# Swapping side chains in a nanobody against a bacterial response regulatory domain

The starting design was a 114-residue nanobody set against a bacterial response regulatory domain-containing protein. All structures and binding effects here were computed, not measured, and may be mistaken.

Target: MSIRILIIEAENRFRKNLYQCLQQKGFTVDKVTPQDDVETIFAKEKIDVVLLGVDGLGMKGLSLIRPLKTISPMTEIIIINDSNHMDLSIEGMDLGAFDDFLIPIDIDSLAKRIREAVMRKKQR

Starting nanobody, numbered sequentially like the target: QVQLVESGGGLVQAEGSLRLSCLVSGDVTNIHHMGWYRQAPGKQREFVARIYSDGDIQYADSVRGRFTISKDNSKKTLYLQMGSLQPEDTAVYYCRLKAFDSYWGQGTQVTVSS

This is the structural model for those sequences.
Amino acid sequence: MSIRILIIEAENRFRKNLYQCLQQKGFTVDKVTPQDDVETIFAKEKIDVVLLGVDGLGMKGLSLIRPLKTISPMTEIIIINDSNHMDLSIEGMDLGAFDDFLIPIDIDSLAKRIREAVMRKKQR
Amino acid sequence: QVQLVESGGGLVQAEGSLRLSCLVSGDVTNIHHMGWYRQAPGKQREFVARIYSDGDIQYADSVRGRFTISKDNSKKTLYLQMGSLQPEDTAVYYCRLKAFDSYWGQGTQVTVSS
Repeated sequence: MSIRILIIEAENRFRKNLYQCLQQKGFTVDKVTPQDDVETIFAKEKIDVVLLGVDGLGMKGLSLIRPLKTISPMTEIIIINDSNHMDLSIEGMDLGAFDDFLIPIDIDSLAKRIREAVMRKKQR
Repeated sequence: QVQLVESGGGLVQAEGSLRLSCLVSGDVTNIHHMGWYRQAPGKQREFVARIYSDGDIQYADSVRGRFTISKDNSKKTLYLQMGSLQPEDTAVYYCRLKAFDSYWGQGTQVTVSS
């Protein structure tokens, strides 16, 4: 069964590169920006994992976590962040995110954590 | 109820060593990772080190090579061996456990004098 991922990331080139790499790993992937209507996607698709890019957004980048967990409690959120802003990762996990990943991304490691997030969801 | 209790903090001279322990009490399932964070006066809480359930380990650049994280699952204890301590390492050190929920300890003070 293919794992469905939603990438929420403001930076265009990073968003596209991450999308392509994860598709090559066998995931079903959609991508949007933080300004897009994410709720519409959740109405149409069961999303297993959200990759939430917070770099450059500050605390505003975390504003989606609680609404998303409310709309889809079984969706796991992984925060994509910069090591210089660990406060965002700490706060995001306190808000309900599963984990974070620091840029630059090792795609094999990220894929492993995505699969781990799905496995832990089933144990919930 | 899950509780995290840190110990091992104290006053130490520069270039000294300390070992922090974090005892997990209560039943918790599906632990994803455990880690150490620290907060110096007037600063944001920052990441120090974490260890995943599969054994993967991450360190902050500022402590790599000086600190070692480890765990003993049979004792439900997380450790931080801190070496080559500097005054800049002075902080309250917090243990964290991430499962479905996130759990924090109360913290233990580490003070490094020059």

The nanobody's CDR1 and CDR2 loops met the target's strand residues Asp99 and Asp100 and helical Lys112, Arg113 and Arg120. CDR3 and the framework covered a helical surface bearing target Met86, Ile90, Met93 and Asp94. Each candidate was compared with the baseline, the best design so far, and replaced it only if predicted to be better.

## Tyr52 to Lys and Asp56 to Thr

In the binder's CDR2, Tyr52 hydrogen-bonded to target Asp99 and lay against it and Arg113, while Asp56 formed a salt bridge with target Lys112.

The paired swap was predicted to hurt binding. No reliable pose emerged. Adding positive charge and removing negative charge near basic target residues may have been unfavorable, but neither swap could be blamed alone.

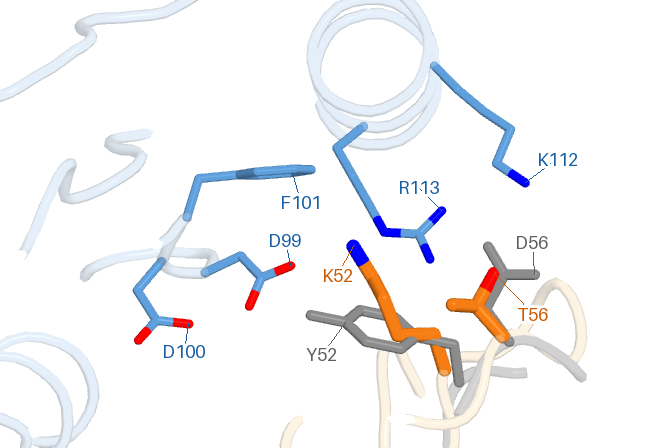
Tyr52 to Lys and Asp56 to Thr, overlaid on the earlier pose near target Asp99, Lys112 and Arg113, with old side chains gray, new ones orange and target residues blue. Only one of the repeated predictions is pictured each time, with dashes for its possible hydrogen bonds; the discussion ignores those that don't recur across predictions.

## Tyr52 to Trp

This candidate enlarged the binder's ring beside target Asp99 and Arg113.

The modelled complex showed essentially unchanged binding. Tryptophan kept the hydrogen bond to Asp99 and the packing on Arg113, suggesting that another aromatic hydrogen-bond donor could substitute.

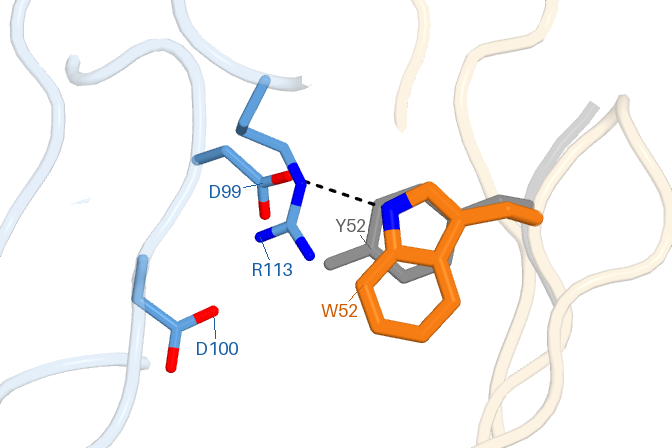
Tyr52 to Trp beside target Asp99, Asp100 and Arg113.

## Ser53 to Asn

The binder's Ser53, in CDR2, hydrogen-bonded to target Arg120.

With asparagine there, predicted binding held steady. The new side chain found no lasting partner, so the serine's bond probably contributed little.

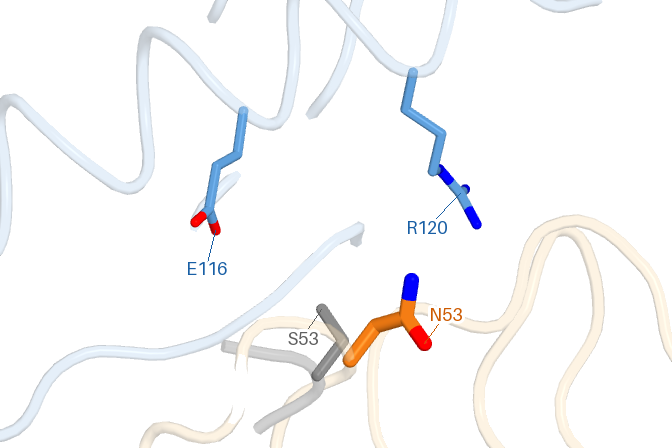
Ser53 to Asn near target Glu116 and Arg120.

## Phe100 to Glu and Ser102 to Ala

In the binder's CDR3, Phe100 rested against target Arg124, and Ser102 hydrogen-bonded to target Asp94.

The candidate was predicted to bind more strongly and became the baseline. Glu100 formed a salt bridge with Arg124, while Ala102 made no lasting contact. The pose shifted, costing the binder its Tyr52 hydrogen bond and Asp54's bridge to target Lys112. Charge pairing plausibly helped, though the swaps were never separated.

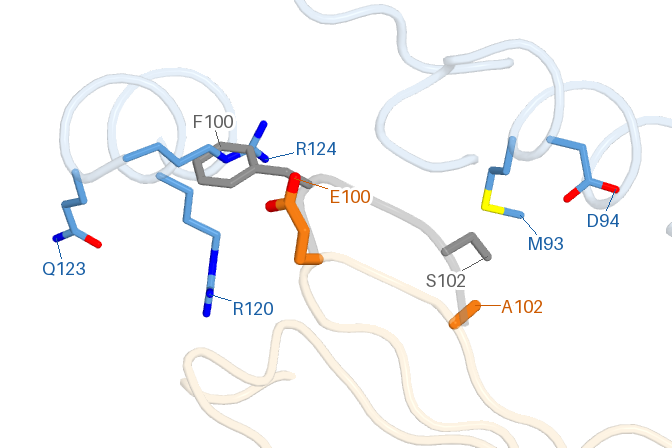
Phe100 to Glu and Ser102 to Ala near target Asp94, Arg120 and Arg124.

## Tyr52 to Gly

The binder's Tyr52 still lay against target Arg113; this swap removed its side chain.

Of the two designs, the baseline was the better predicted binder. Glycine made no stable contact, and the nanobody shifted, losing Asn30's and His32's contacts with target Arg120. The ring probably helped position the loops.

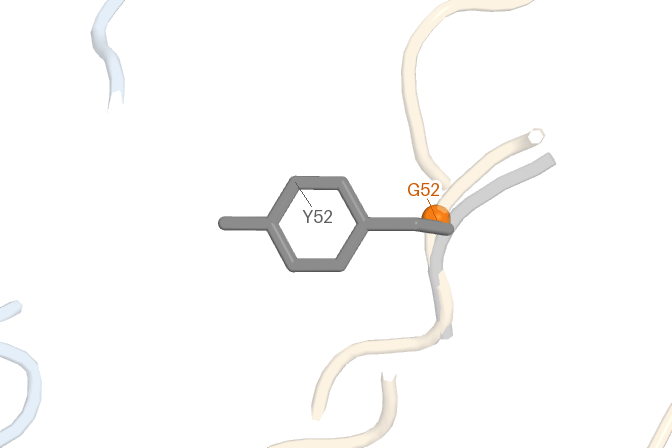
Tyr52 to Gly, with the old binder overlaid on the new pose.

## His33 to Ile and Tyr52 to Val

The binder's His33, in CDR1, touched and hydrogen-bonded to target Asp99, while Tyr52 leaned on target Arg113.

These swaps were predicted to hurt binding severely. The candidate had no dependable pose. Branched aliphatic side chains may have filled the space of two flat rings poorly, though their separate effects were unknown.

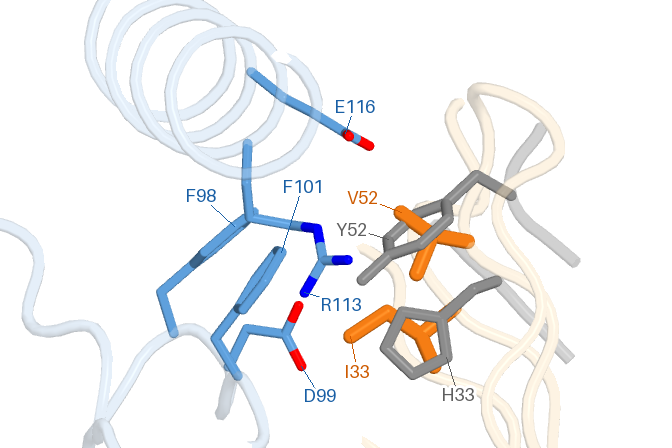
His33 to Ile and Tyr52 to Val near target Phe98, Asp99 and Arg113.

## Arg96 to Leu

In this baseline, the binder's CDR3 residue Arg96 touched target Met93 but had lost its original salt bridge to target Asp94.

The modelled complex showed improved binding, and the swap was carried forward. Leucine made no persistent contact, but binder Lys98 gained packing against target Met93 and Asp99, while binder His32 lost hydrogen bonds. Removing an unpaired charge beside a nonpolar methionine may have helped.

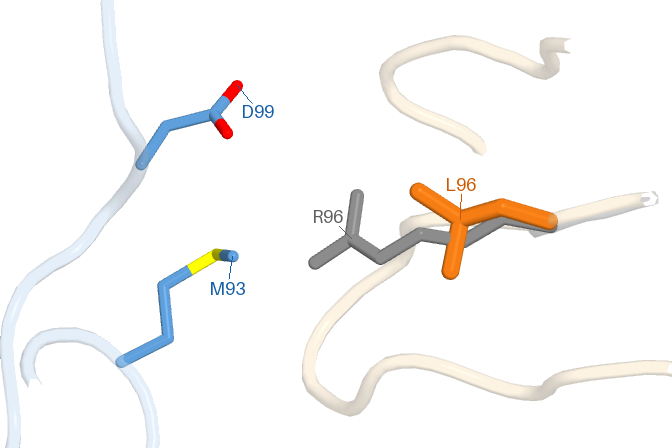
Arg96 to Leu near target Met93 and Asp99.

## Asp54 to Gly

The binder's Asp54, in CDR2, now formed a salt bridge with target Arg113.

With glycine there, predicted binding was far looser. No convincing pose remained, suggesting that the carboxylate anchored CDR2, although glycine could also have made the loop too flexible.

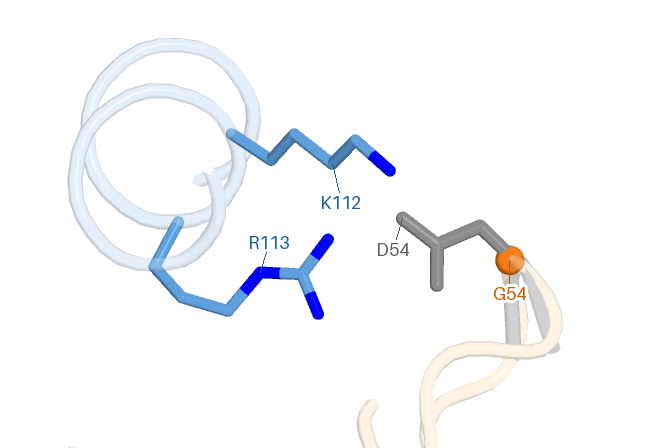
Asp54 to Gly, overlaid on the earlier pose near target Lys112 and Arg113.

## Tyr52 to Phe

This swap removed only the hydroxyl from the binder ring lying against target Arg113.

The candidate was predicted to bind much more weakly. Phenylalanine kept that packing, but binder Phe47 lost its contacts with target Ser83. Tryptophan's earlier tolerance hinted that a donor group mattered, yet this baseline's tyrosine had no steady hydrogen bond to the target, so the contacts left the large penalty unexplained.

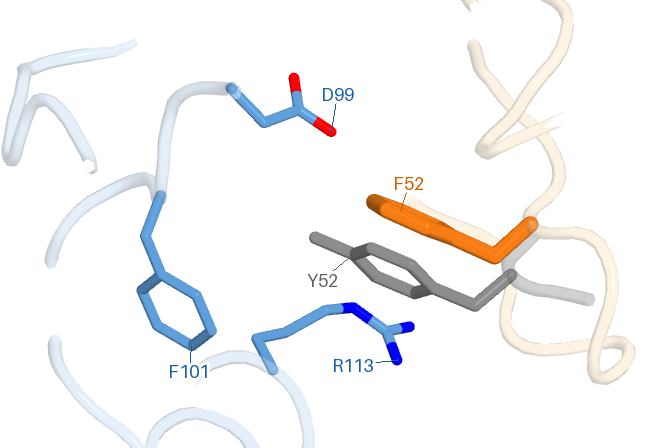
Tyr52 to Phe beside target Asp99, Phe101 and Arg113.

## Ser53 to Tyr

The binder's Ser53 now only grazed target Glu116 and Arg120.

Between the two, predictions favored the baseline by a wide margin. Tyrosine packed against both residues, but the pose shifted and binder Phe47 left target Ser83. Since asparagine had been tolerated, the ring was probably too bulky.

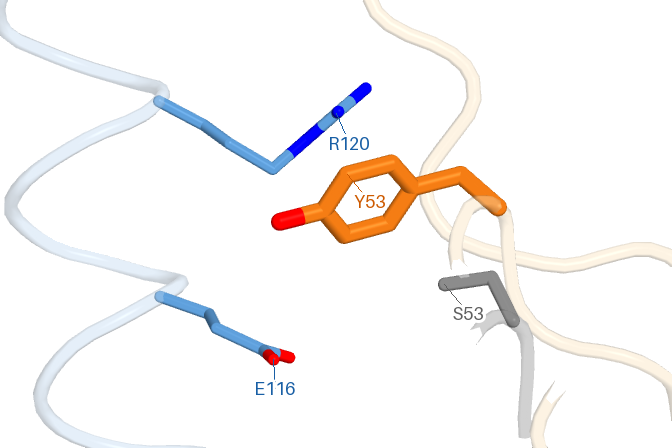
Ser53 to Tyr beside target Glu116 and Arg120.

## Gln58 to Glu and Glu100 to Gly

The binder's Gln58, in CDR2, brushed target Leu102, and its Glu100 no longer had a steady partner.

The pair was predicted to hurt binding badly. No trustworthy pose was found. A charge beside leucine or a more flexible CDR3 could have been responsible; the sparse contacts settled nothing.

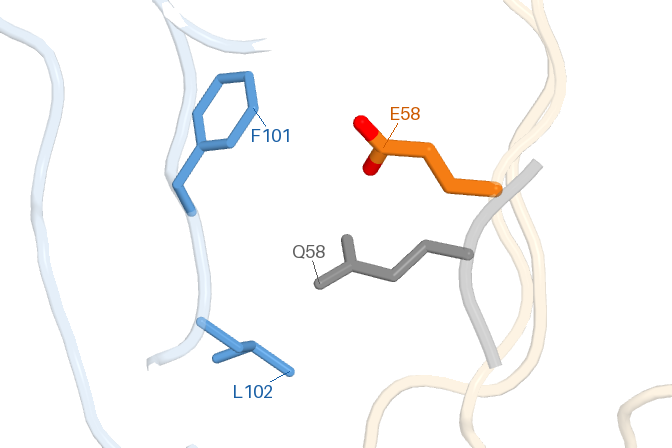
Gln58 to Glu near target Phe101 and Leu102.

## Gln58 to Met

Here a nonpolar side chain replaced the binder glutamine at the edge of target Leu102.

The modelled complex showed greatly impaired binding. Methionine gained no stable contact, and the pose moved, breaking binder His33's hydrogen bond to target Asp99. Glutamine may have had a structural role that its slight contact did not reveal.

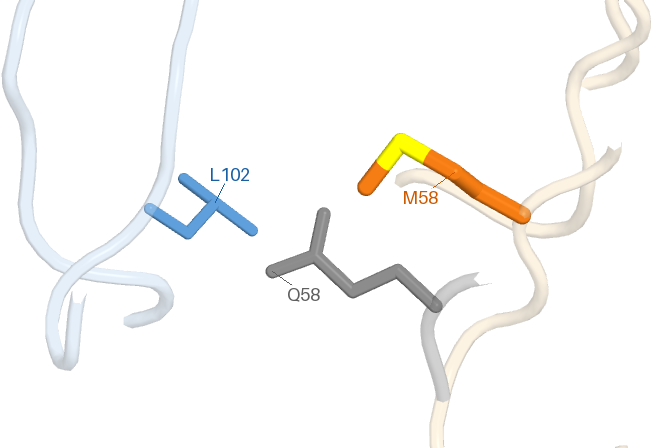
Gln58 to Met near target Leu102.

## Ile31 to Gln

The binder's Ile31, in CDR1, hydrogen-bonded to target Arg120 through its backbone.

With glutamine, looser binding was predicted. The backbone bond survived, so the contacts offered no explanation; isoleucine perhaps supported the loop's shape.

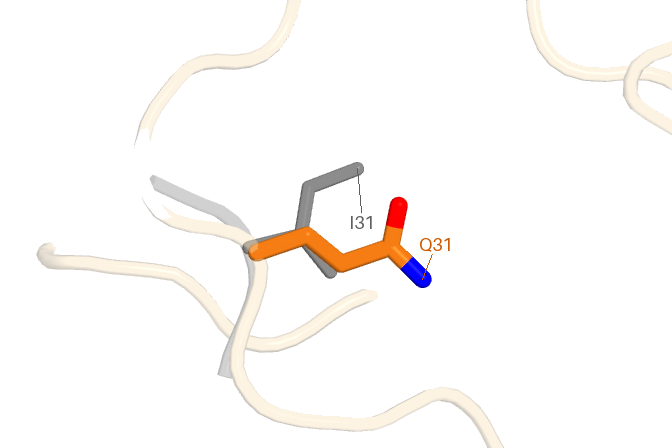
Ile31 to Gln, with no target residue close enough to draw.

## Ser53 to Thr and Asp54 to Leu

The binder's Ser53 skimmed target Glu116 and Arg120, while Asp54 paired with target Arg113.

This candidate was predicted to bind far more weakly. Threonine found no steady partner, leucine lay against Glu116, and the shifted pose lost binder Ile31's bond to Arg120. Losing the salt bridge was a likely cause, consistent with Asp54 to Gly, though threonine may have contributed.

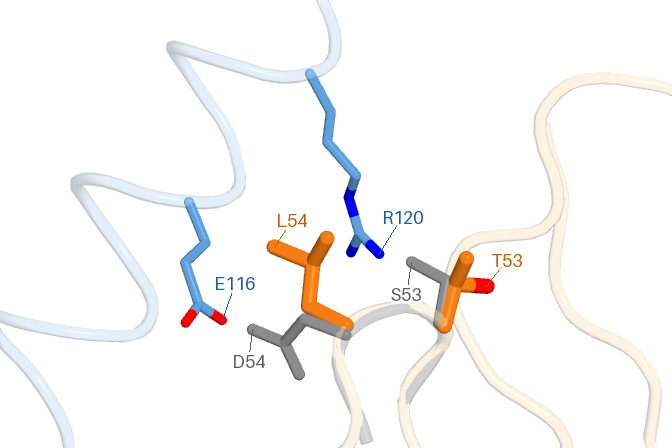
Ser53 to Thr and Asp54 to Leu near target Glu116 and Arg120, with the old binder overlaid on the new pose.

## His33 to Phe

The binder's His33 hydrogen-bonded to target Asp99; this swap made its ring nonpolar.

The candidate was the better predicted binder and became the baseline. Phenylalanine packed against target Met93 in a shifted pose, while binder His32 took up hydrogen bonding to Asp99 and framework Tyr37 and Gln44 reached target Ile90 and Asp87. The flat ring probably suited the methionine surface, with its neighbor satisfying the aspartate.

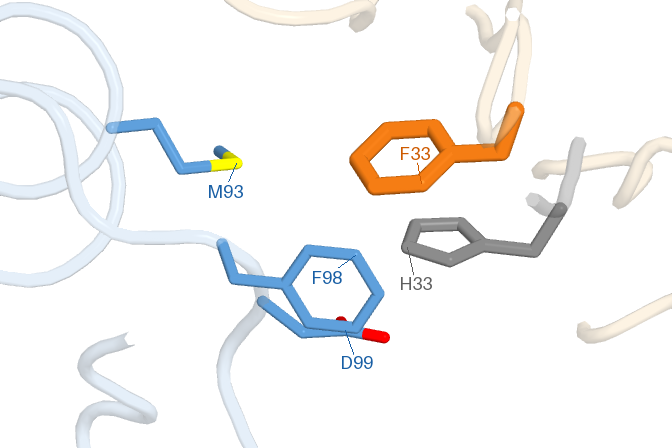
His33 to Phe near target Met93, Phe98 and Asp99.

## Arg50 to Ser

The binder's Arg50, in CDR2, formed salt bridges with target Asp99 and Asp100.

The swap was predicted to hurt binding severely. No credible pose remained, probably because serine had neither the reach nor the charge to engage the acidic pair.

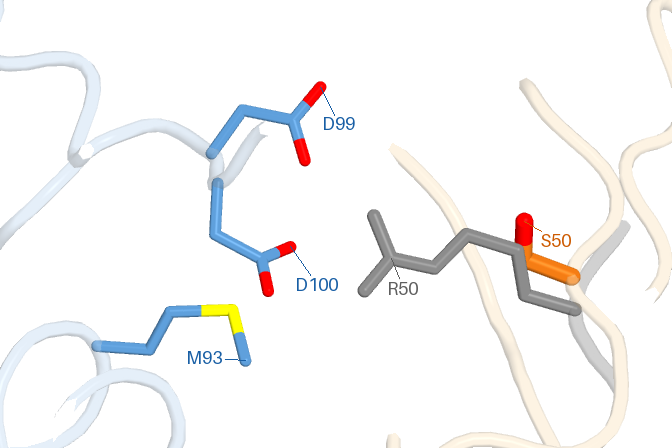
Arg50 to Ser near target Met93, Asp99 and Asp100.

## What this target wants

The best design carried His33 to Phe, Arg96 to Leu, Phe100 to Glu and Ser102 to Ala. It had a confidently modelled interface and was predicted to bind far better than the start.

Final sequence: QVQLVESGGGLVQAEGSLRLSCLVSGDVTNIHFMGWYRQAPGKQREFVARIYSDGDIQYADSVRGRFTISKDNSKKTLYLQMGSLQPEDTAVYYCLLKAEDAYWGQGTQVTVSS

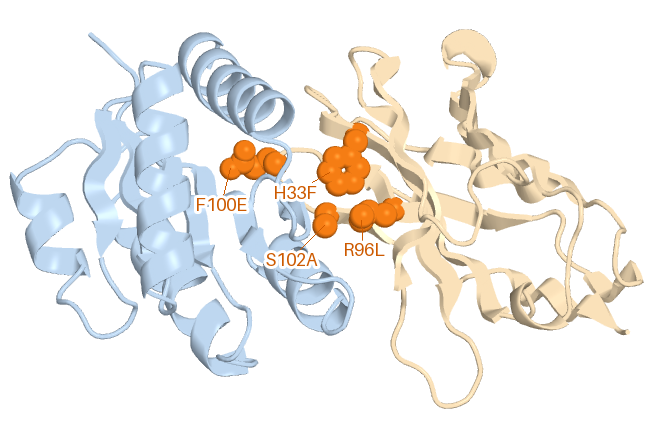
The final complex, with the target pale blue, the binder pale orange and changed side chains as orange spheres.

The predictions favored matched charges: binder Arg50 against target Asp99 and Asp100, and binder Asp54 and Asp56 against target Lys112 and Arg113. Binder Glu100 finally paired with target Lys121 and Arg124, though its benefit was never isolated.

They also favored nonpolar cover, with binder Phe33 and Leu96 on target Met93, and the untested framework residues Tyr37, Phe47 and Trp104 on target Met86 and Ile90. Binder position 52 suited tyrosine or tryptophan, and position 53 a small polar residue.

The predictions argued against removing the binder's charges at 50 or 54, placing glycine or phenylalanine at 52, or putting a bulky ring at 53. They also favored keeping binder Ile31 and Gln58, despite how little those side chains touched the target.